A binder for viral cathepsin, listed as from Papilionoidea, faces a chemically mixed site: a helix bearing both greasy and charged side chains, a short strand offering backbone hydrogen bonds, and loops rich in aromatic and polar residues. The problem is to suit all of these with one small protein.

Target sequence: MATSASELKRPFYDVNDAEALFEKFVKDFNKSYKDDADREKHYQAFIKSLHTINELNSRGGSATYGINQFADYTEDEHICCCMNKRSKC

Starting 81-residue minibinder: MSFKDYIIEIIEKYLKIIKPKPSLNPDDPEVIKAMEEFSKELLKFDEVEGVPYSLNENGTIAIFIRLKSGANIPILVEPKD

Folding the sequences together gives this model.
Amino acid sequence: MATSASELKRPFYDVNDAEALFEKFVKDFNKSYKDDADREKHYQAFIKSLHTINELNSRGGSATYGINQFADYTEDEHICCCMNKRSKC
Amino acid sequence: MSFKDYIIEIIEKYLKIIKPKPSLNPDDPEVIKAMEEFSKELLKFDEVEGVPYSLNENGTIAIFIRLKSGANIPILVEPKD
């Protein structure tokens, strides 16, 4: 499934569509939130991620920036993927 | 040069090292070394609080650069078909 409206290398996420993008993100990554306040907190973090993604993608580098499972992460969420038995964060 | 310009340079440097693997493996010594060096370089910036990552089942690497400002920089490293 295409992640953008075009065949271009990099996504662009119109922040005016942020609510719809967040709903898709929640479904795609099976997100669950404790209550409405928790959901709002993660939604605001998600919006910040969209702004950052768009800014970095506009710079013409070779990396592709995009929504991943961390896009809604706040400073209170700490995943230790480094705790994959091989390293620490 | 801005802080974000330096971050992009480091990201691009290390993506060249790890991108050719069609199946990424958390136990691959080359991947582990590249991620450790990537993290060390990013952590030299006072703005960077951490660089957690996750190796996905489909061979992608999801990277999250956590900044003290609260901004997130999610990076998706895609396997080649």

Every structure and effect below comes from computational modelling of the interface rather than from measurement. Mutations are always in the binder, and each variant is compared with the reference, the best design so far.

## Variant 1

Q: What happens with leucine 15 to tryptophan and proline 52 to leucine?

A: The pair is computed to be neutral, so the starting design remains the reference. In the first helix, Trp15 keeps leucine's contact with target Ala63 and adds Ser62. In the first strand, Pro52 only grazes target Ile79 and Cys81, whereas Leu52 meets Phe70, Met83 and Ser87. The added packing brings no net gain.

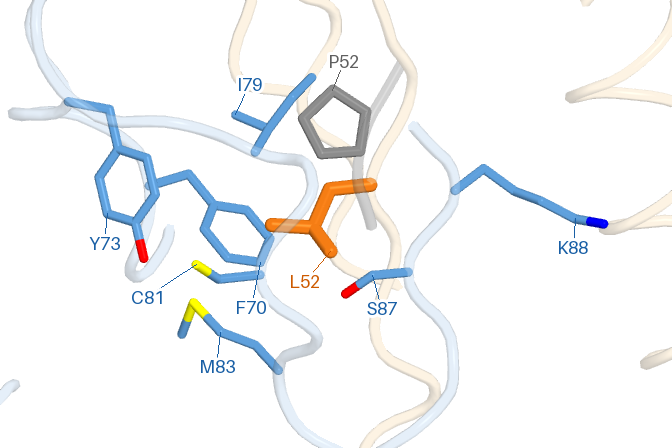
Proline 52 to leucine near target Phe70, Met83 and Ser87, with the old side chain gray, the new one orange and target residues blue. In every panel, a dashed line is a polar contact in that particular model; the text goes by what most predictions agree on, which may be fewer bonds.

## Variant 2

Q: How do proline 52 to lysine and proline 74 to histidine fare?

A: Together they are computed to be unfavorable and are dropped. Pro74, in the third strand, rests against target Ile53 in the reference. The variant has no reliable pose, so polar groups clashing with hydrophobic neighbors is only a guess.

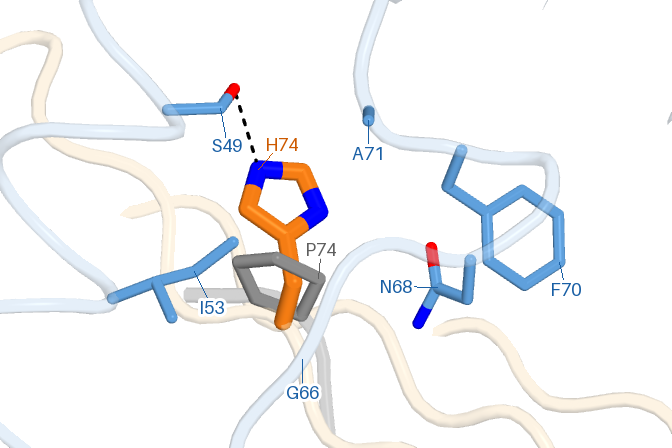
Proline 74 to histidine, with target Ser49, Ile53 and Phe70.

## Variant 3

Q: What follows from lysine 4 to alanine with isoleucine 75 to glutamate?

A: The computed effect is unfavorable, and the reference stands. Helical Lys4 forms a salt bridge with target Glu55, while Ile75 packs against target Tyr65. Losing the bridge or burying a charge could each be costly, but the variant cannot be placed with confidence.

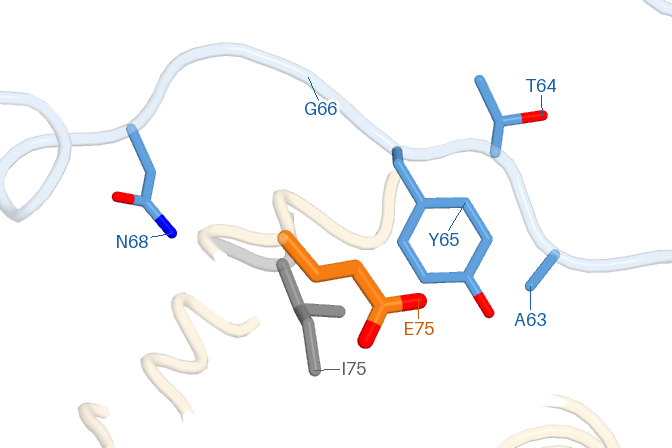
Isoleucine 75 to glutamate, with target Tyr65 and Asn68.

## Variant 4

Q: What does proline 52 to methionine do alone?

A: It is computed to be strongly favorable and enters the reference. Where proline makes glancing contact, Met52 packs against target Phe70, Ile79 and Cys80. Its flexible, nonpolar chain probably fits this hydrophobic patch well. Elsewhere, binder Ser2 gains a hydrogen bond to target Arg59, and binder Arg66 one to the backbone of target Thr74.

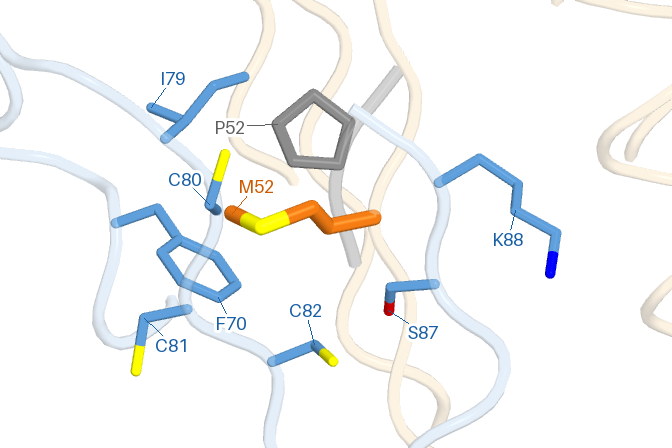
Proline 52 to methionine, with target Phe70, Ile79 and Cys80.

## Variant 5

Q: What is the effect of lysine 4 to leucine plus phenylalanine 64 to leucine?

A: This pair is computed to be unfavorable and is discarded. Leu4 preserves packing along the target helix but cannot form the salt bridge to Glu55. In the second strand, Leu64 still touches target Phe70 and Tyr73 but loses Ile79. Either loss could be responsible.

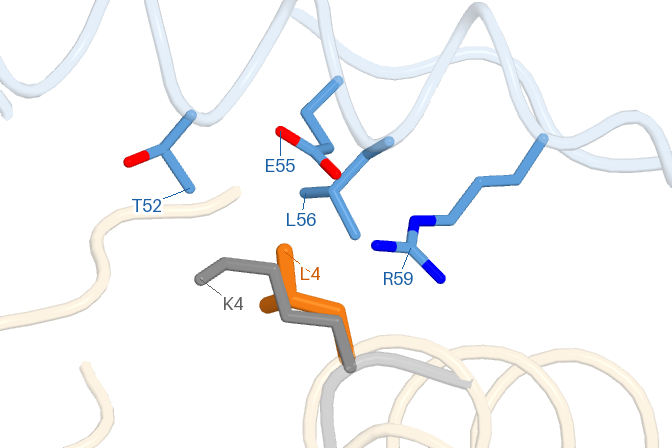
Lysine 4 to leucine, with target Glu55, Leu56 and Arg59.

## Variant 6

Q: How does the design respond to valine 51 to isoleucine and leucine 76 to lysine?

A: The response is computed to be unfavorable, leaving the reference unchanged. Val51 has no consistent contact, and Ile51 merely brushes target Ile79 to Cys81. Leu76 shares a backbone hydrogen bond with target Gly66 and packs against Gly66 and Asn68. Lys76 keeps neither interaction, which suggests loosened strand pairing.

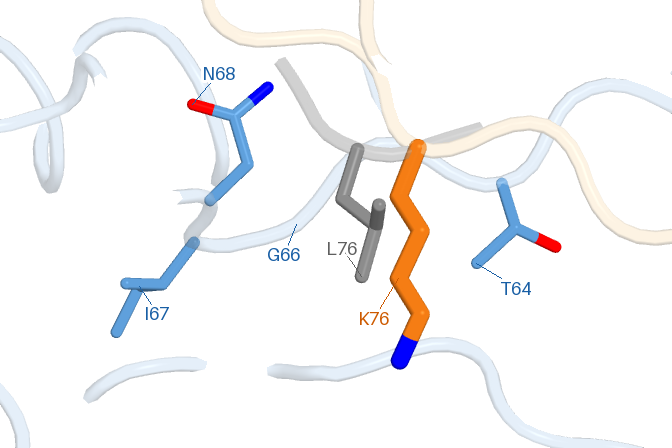
Leucine 76 to lysine, with target Gly66 and Asn68.

## Variant 7

Q: What about phenylalanine 64 to isoleucine with leucine 76 to tyrosine?

A: These are computed to be unfavorable together, and neither is kept. Ile64 retains target Phe70, Tyr73 and Ile79 as neighbors, though without an aromatic ring. Tyr76 packs against target Gly66 and Asn68 but loses the backbone bond to Gly66, again a possible cost.

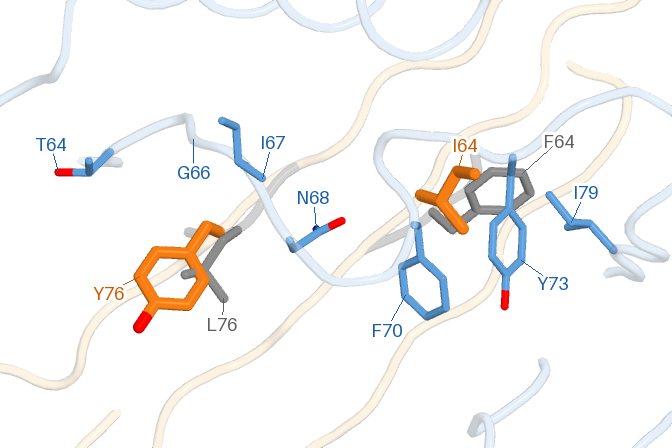
Leucine 76 to tyrosine and phenylalanine 64 to isoleucine, with target Gly66, Asn68, Phe70 and Tyr73.

## Variant 8

Q: What comes of serine 54 to valine and isoleucine 75 to glutamine?

A: An unfavorable effect is computed, so the reference holds. Position 54, in the first strand, goes from no stable contact to marginal ones. Gln75 gains a hydrogen bond to the backbone of target Thr64 but gives up packing against Leu56, and binder Leu76 loses its bond to target Gly66. A polar side chain may suit this greasy spot poorly.

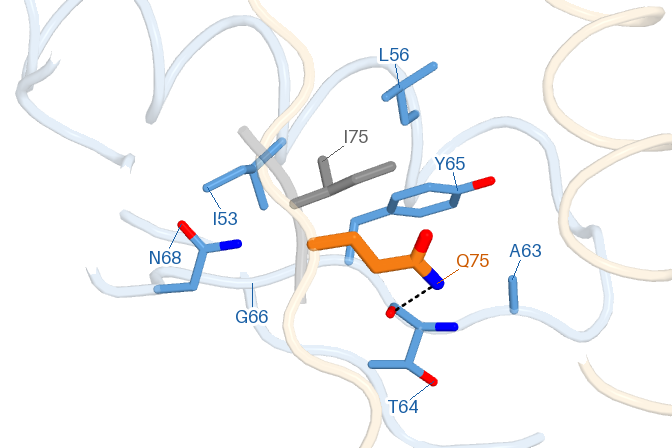
Isoleucine 75 to glutamine, with target Leu56, Thr64 and Tyr65.

## Variant 9

Q: What does glutamate 12 to aspartate do?

A: The mutation is computed to be unfavorable and is set aside. From the first helix, Glu12 touches target Gly61 and bonds to the Ser62 backbone. The shorter Asp12 adds hydrogen bonds to the Ser62 side chain and Ala63 backbone. Binder Val77 loses target Tyr65, but the contacts offer no clear explanation.

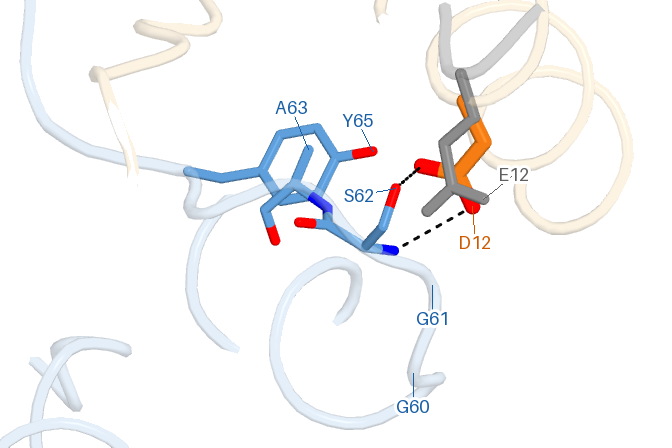
Glutamate 12 to aspartate, with target Gly61, Ser62 and Ala63.

## Variant 10

Q: How does tyrosine 53 to phenylalanine compare?

A: Removing the hydroxyl is computed to be unfavorable, and tyrosine stays. This first-strand ring shifts from target Asn84 to Cys82 and Met83. No hydrogen bond is seen to be lost, so the cause is unclear.

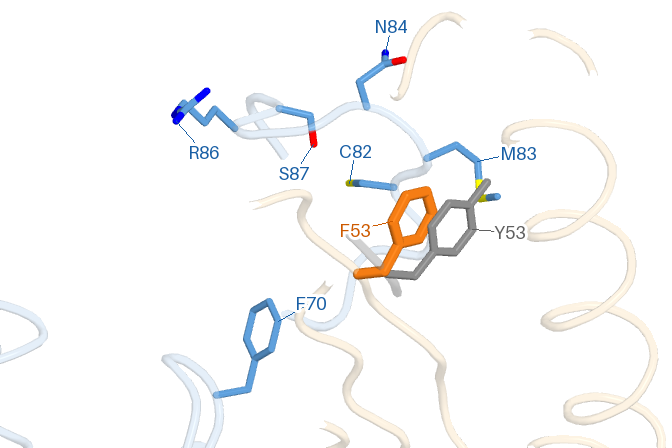
Tyrosine 53 to phenylalanine, with target Cys82, Met83 and Asn84.

## Variant 11

Q: What results from asparagine 72 to serine?

A: The result is computed to be unfavorable, so asparagine is retained. Asn72, in the third strand, hydrogen bonds to the backbone of target Tyr73. Ser72 hardly reaches that residue and is probably too short to keep the bond.

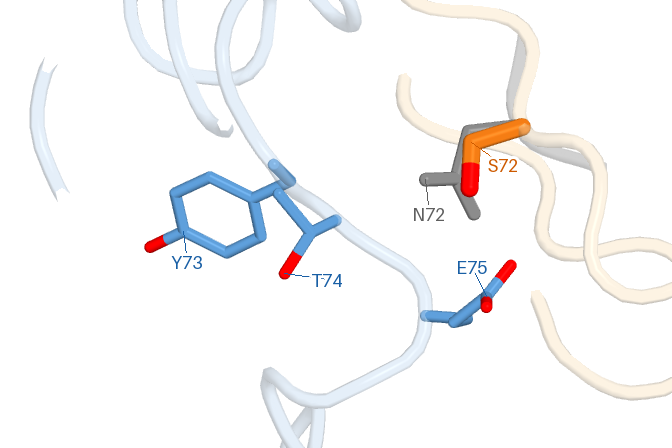
Asparagine 72 to serine, with target Tyr73 and Thr74.

## Variant 12

Q: What happens when glutamate 12 to glutamine accompanies asparagine 72 to tyrosine?

A: The combination is computed to be strongly unfavorable and is rejected. Both original residues bond to target backbone, at Ser62 and Tyr73 respectively. One mutation removes a charge and the other replaces a small amide with a bulky ring, but no trustworthy pose emerges to show which matters.

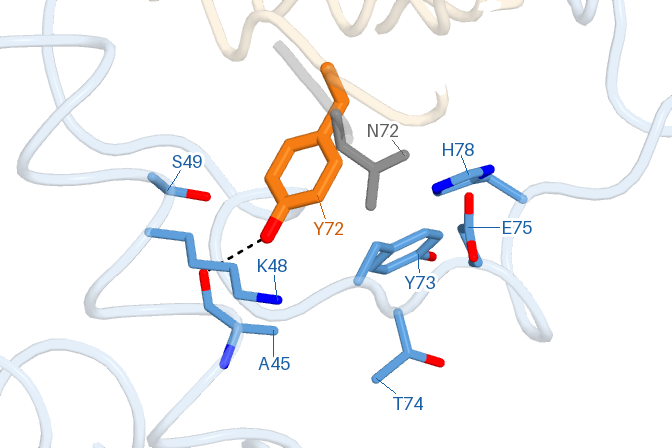
Asparagine 72 to tyrosine, with target Tyr73, Thr74 and Glu75.

## Variant 13

Q: How does glutamate 12 to aspartate fare alongside alanine 62 to asparagine?

A: The pair is computed to be favorable, and both join the reference. Asp12 bonds to the backbone and side chain of target Ser62. In the second strand, Ala62 packs against target Asn68, whereas Asn62 only skims Asn68 and Gln69. Since Asp12 alone is unfavorable, Asn62 makes the difference in this background, though its contacts do not reveal why.

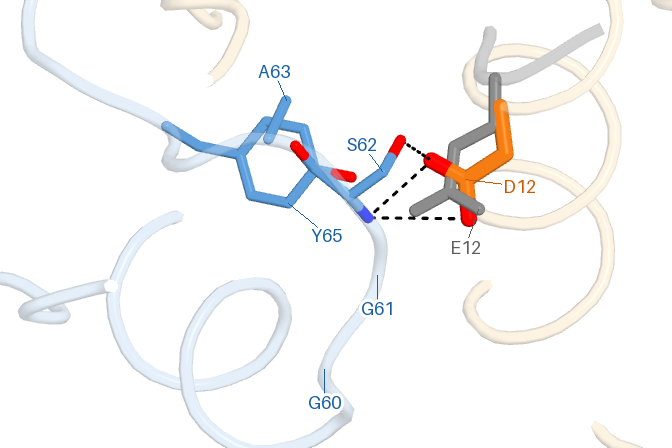
Glutamate 12 to aspartate, with target Gly61 and Ser62.

## Variant 14

Q: What is the effect of proline 79 to leucine?

A: It is computed to be neutral and is not adopted. At the end of the third strand, proline grazes target Ala63 and leucine grazes Ser62 and Ala63. This position seems too peripheral for extra bulk to count.

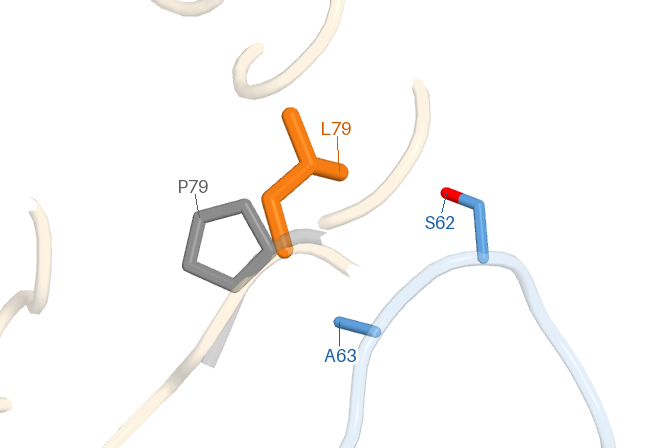
Proline 79 to leucine, with target Ser62 and Ala63.

## Variant 15

Q: What follows from tyrosine 53 to glycine?

A: Little change is computed, and the reference keeps tyrosine. Tyr53 now lies against target Arg86, while Gly53 only brushes Lys85. The ring therefore appears dispensable in this setting.

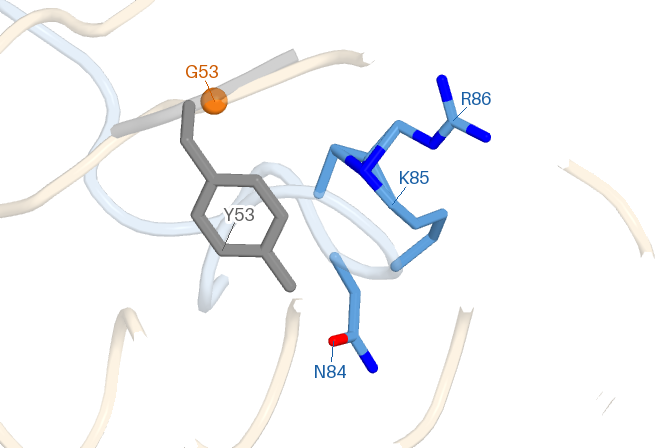
Tyrosine 53 to glycine, with target Lys85 and Arg86.

## Variant 16

Q: What do tyrosine 53 to tryptophan and serine 54 to glutamate do together?

A: They are computed to be favorable, and both are carried forward. Trp53 keeps the contact with target Arg86, and position 54 trades a faint contact with target Lys85 for one with Gln69. A broader ring against arginine, or an acid near this basic tail, might help, but neither mutation is tested alone.

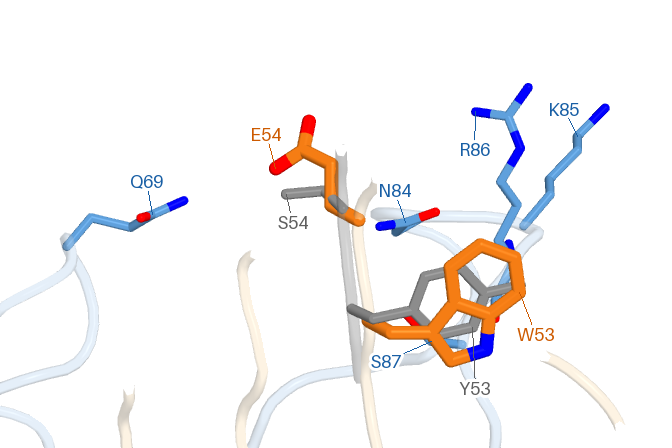
Tyrosine 53 to tryptophan and serine 54 to glutamate, with target Gln69, Lys85 and Arg86.

## Variant 17

Q: What does lysine 80 to tryptophan do?

A: This mutation is computed to be strongly unfavorable, and lysine stays. Although near the like charge of target Arg10, Lys80 in the terminal loop shares a backbone hydrogen bond with target Ser62 and packs against Ser62 and Ala63. Trp80 holds no lasting contact, so losing this anchor plausibly outweighs any relief from repulsion.

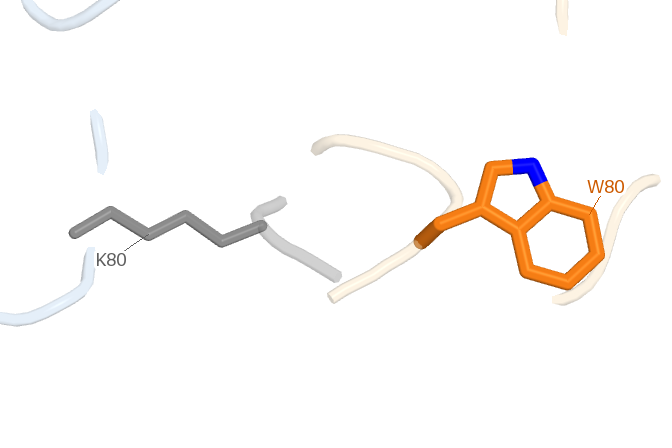
Lysine 80 to tryptophan, with the old binder laid onto the new pose and no target residue near enough to draw.

## The resulting design

Variant 16 is the best overall, carrying Asp12, Met52, Trp53, Glu54 and Asn62. Its interface is confidently predicted and is computed to be far more favorable than the starting one.

Final sequence: MSFKDYIIEIIDKYLKIIKPKPSLNPDDPEVIKAMEEFSKELLKFDEVEGVMWELNENGTINIFIRLKSGANIPILVEPKD

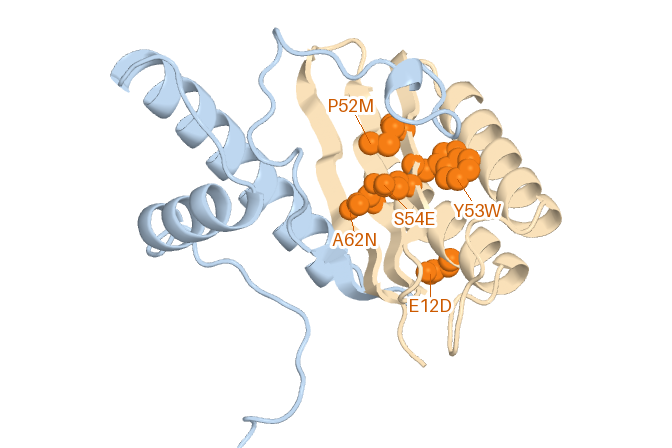
The whole final complex, with the target pale blue, the binder pale orange and side chains that differ from the start as orange spheres.

## What this target wants

The predictions favor nonpolar packing at two patches: binder Met52 and Phe64 against target Phe70 and Ile79, and binder Ile8, Ile11, Ile75 and Val77 around target Tyr65. Met52 is the clearest single gain.

They also favor intact backbone pairing from binder positions 75, 76, 78 and 80 to the target stretch from Ser62 to Asn68, and an amide at binder position 72 to reach the backbone of target Tyr73. In the final model, binder Lys4, Asp5 and Asp27 form salt bridges with target Glu55, Arg59 and Arg86, respectively. Asp12 with Asn62, and Trp53 with Glu54, are supported as pairs.

The predictions argue against tryptophan at binder position 80, serine at 72, phenylalanine at 53 and Asp12 on its own. Less certainly, because the mutations come in pairs, they discourage polar residues at 75 and replacing Lys4, Phe64 or Leu76.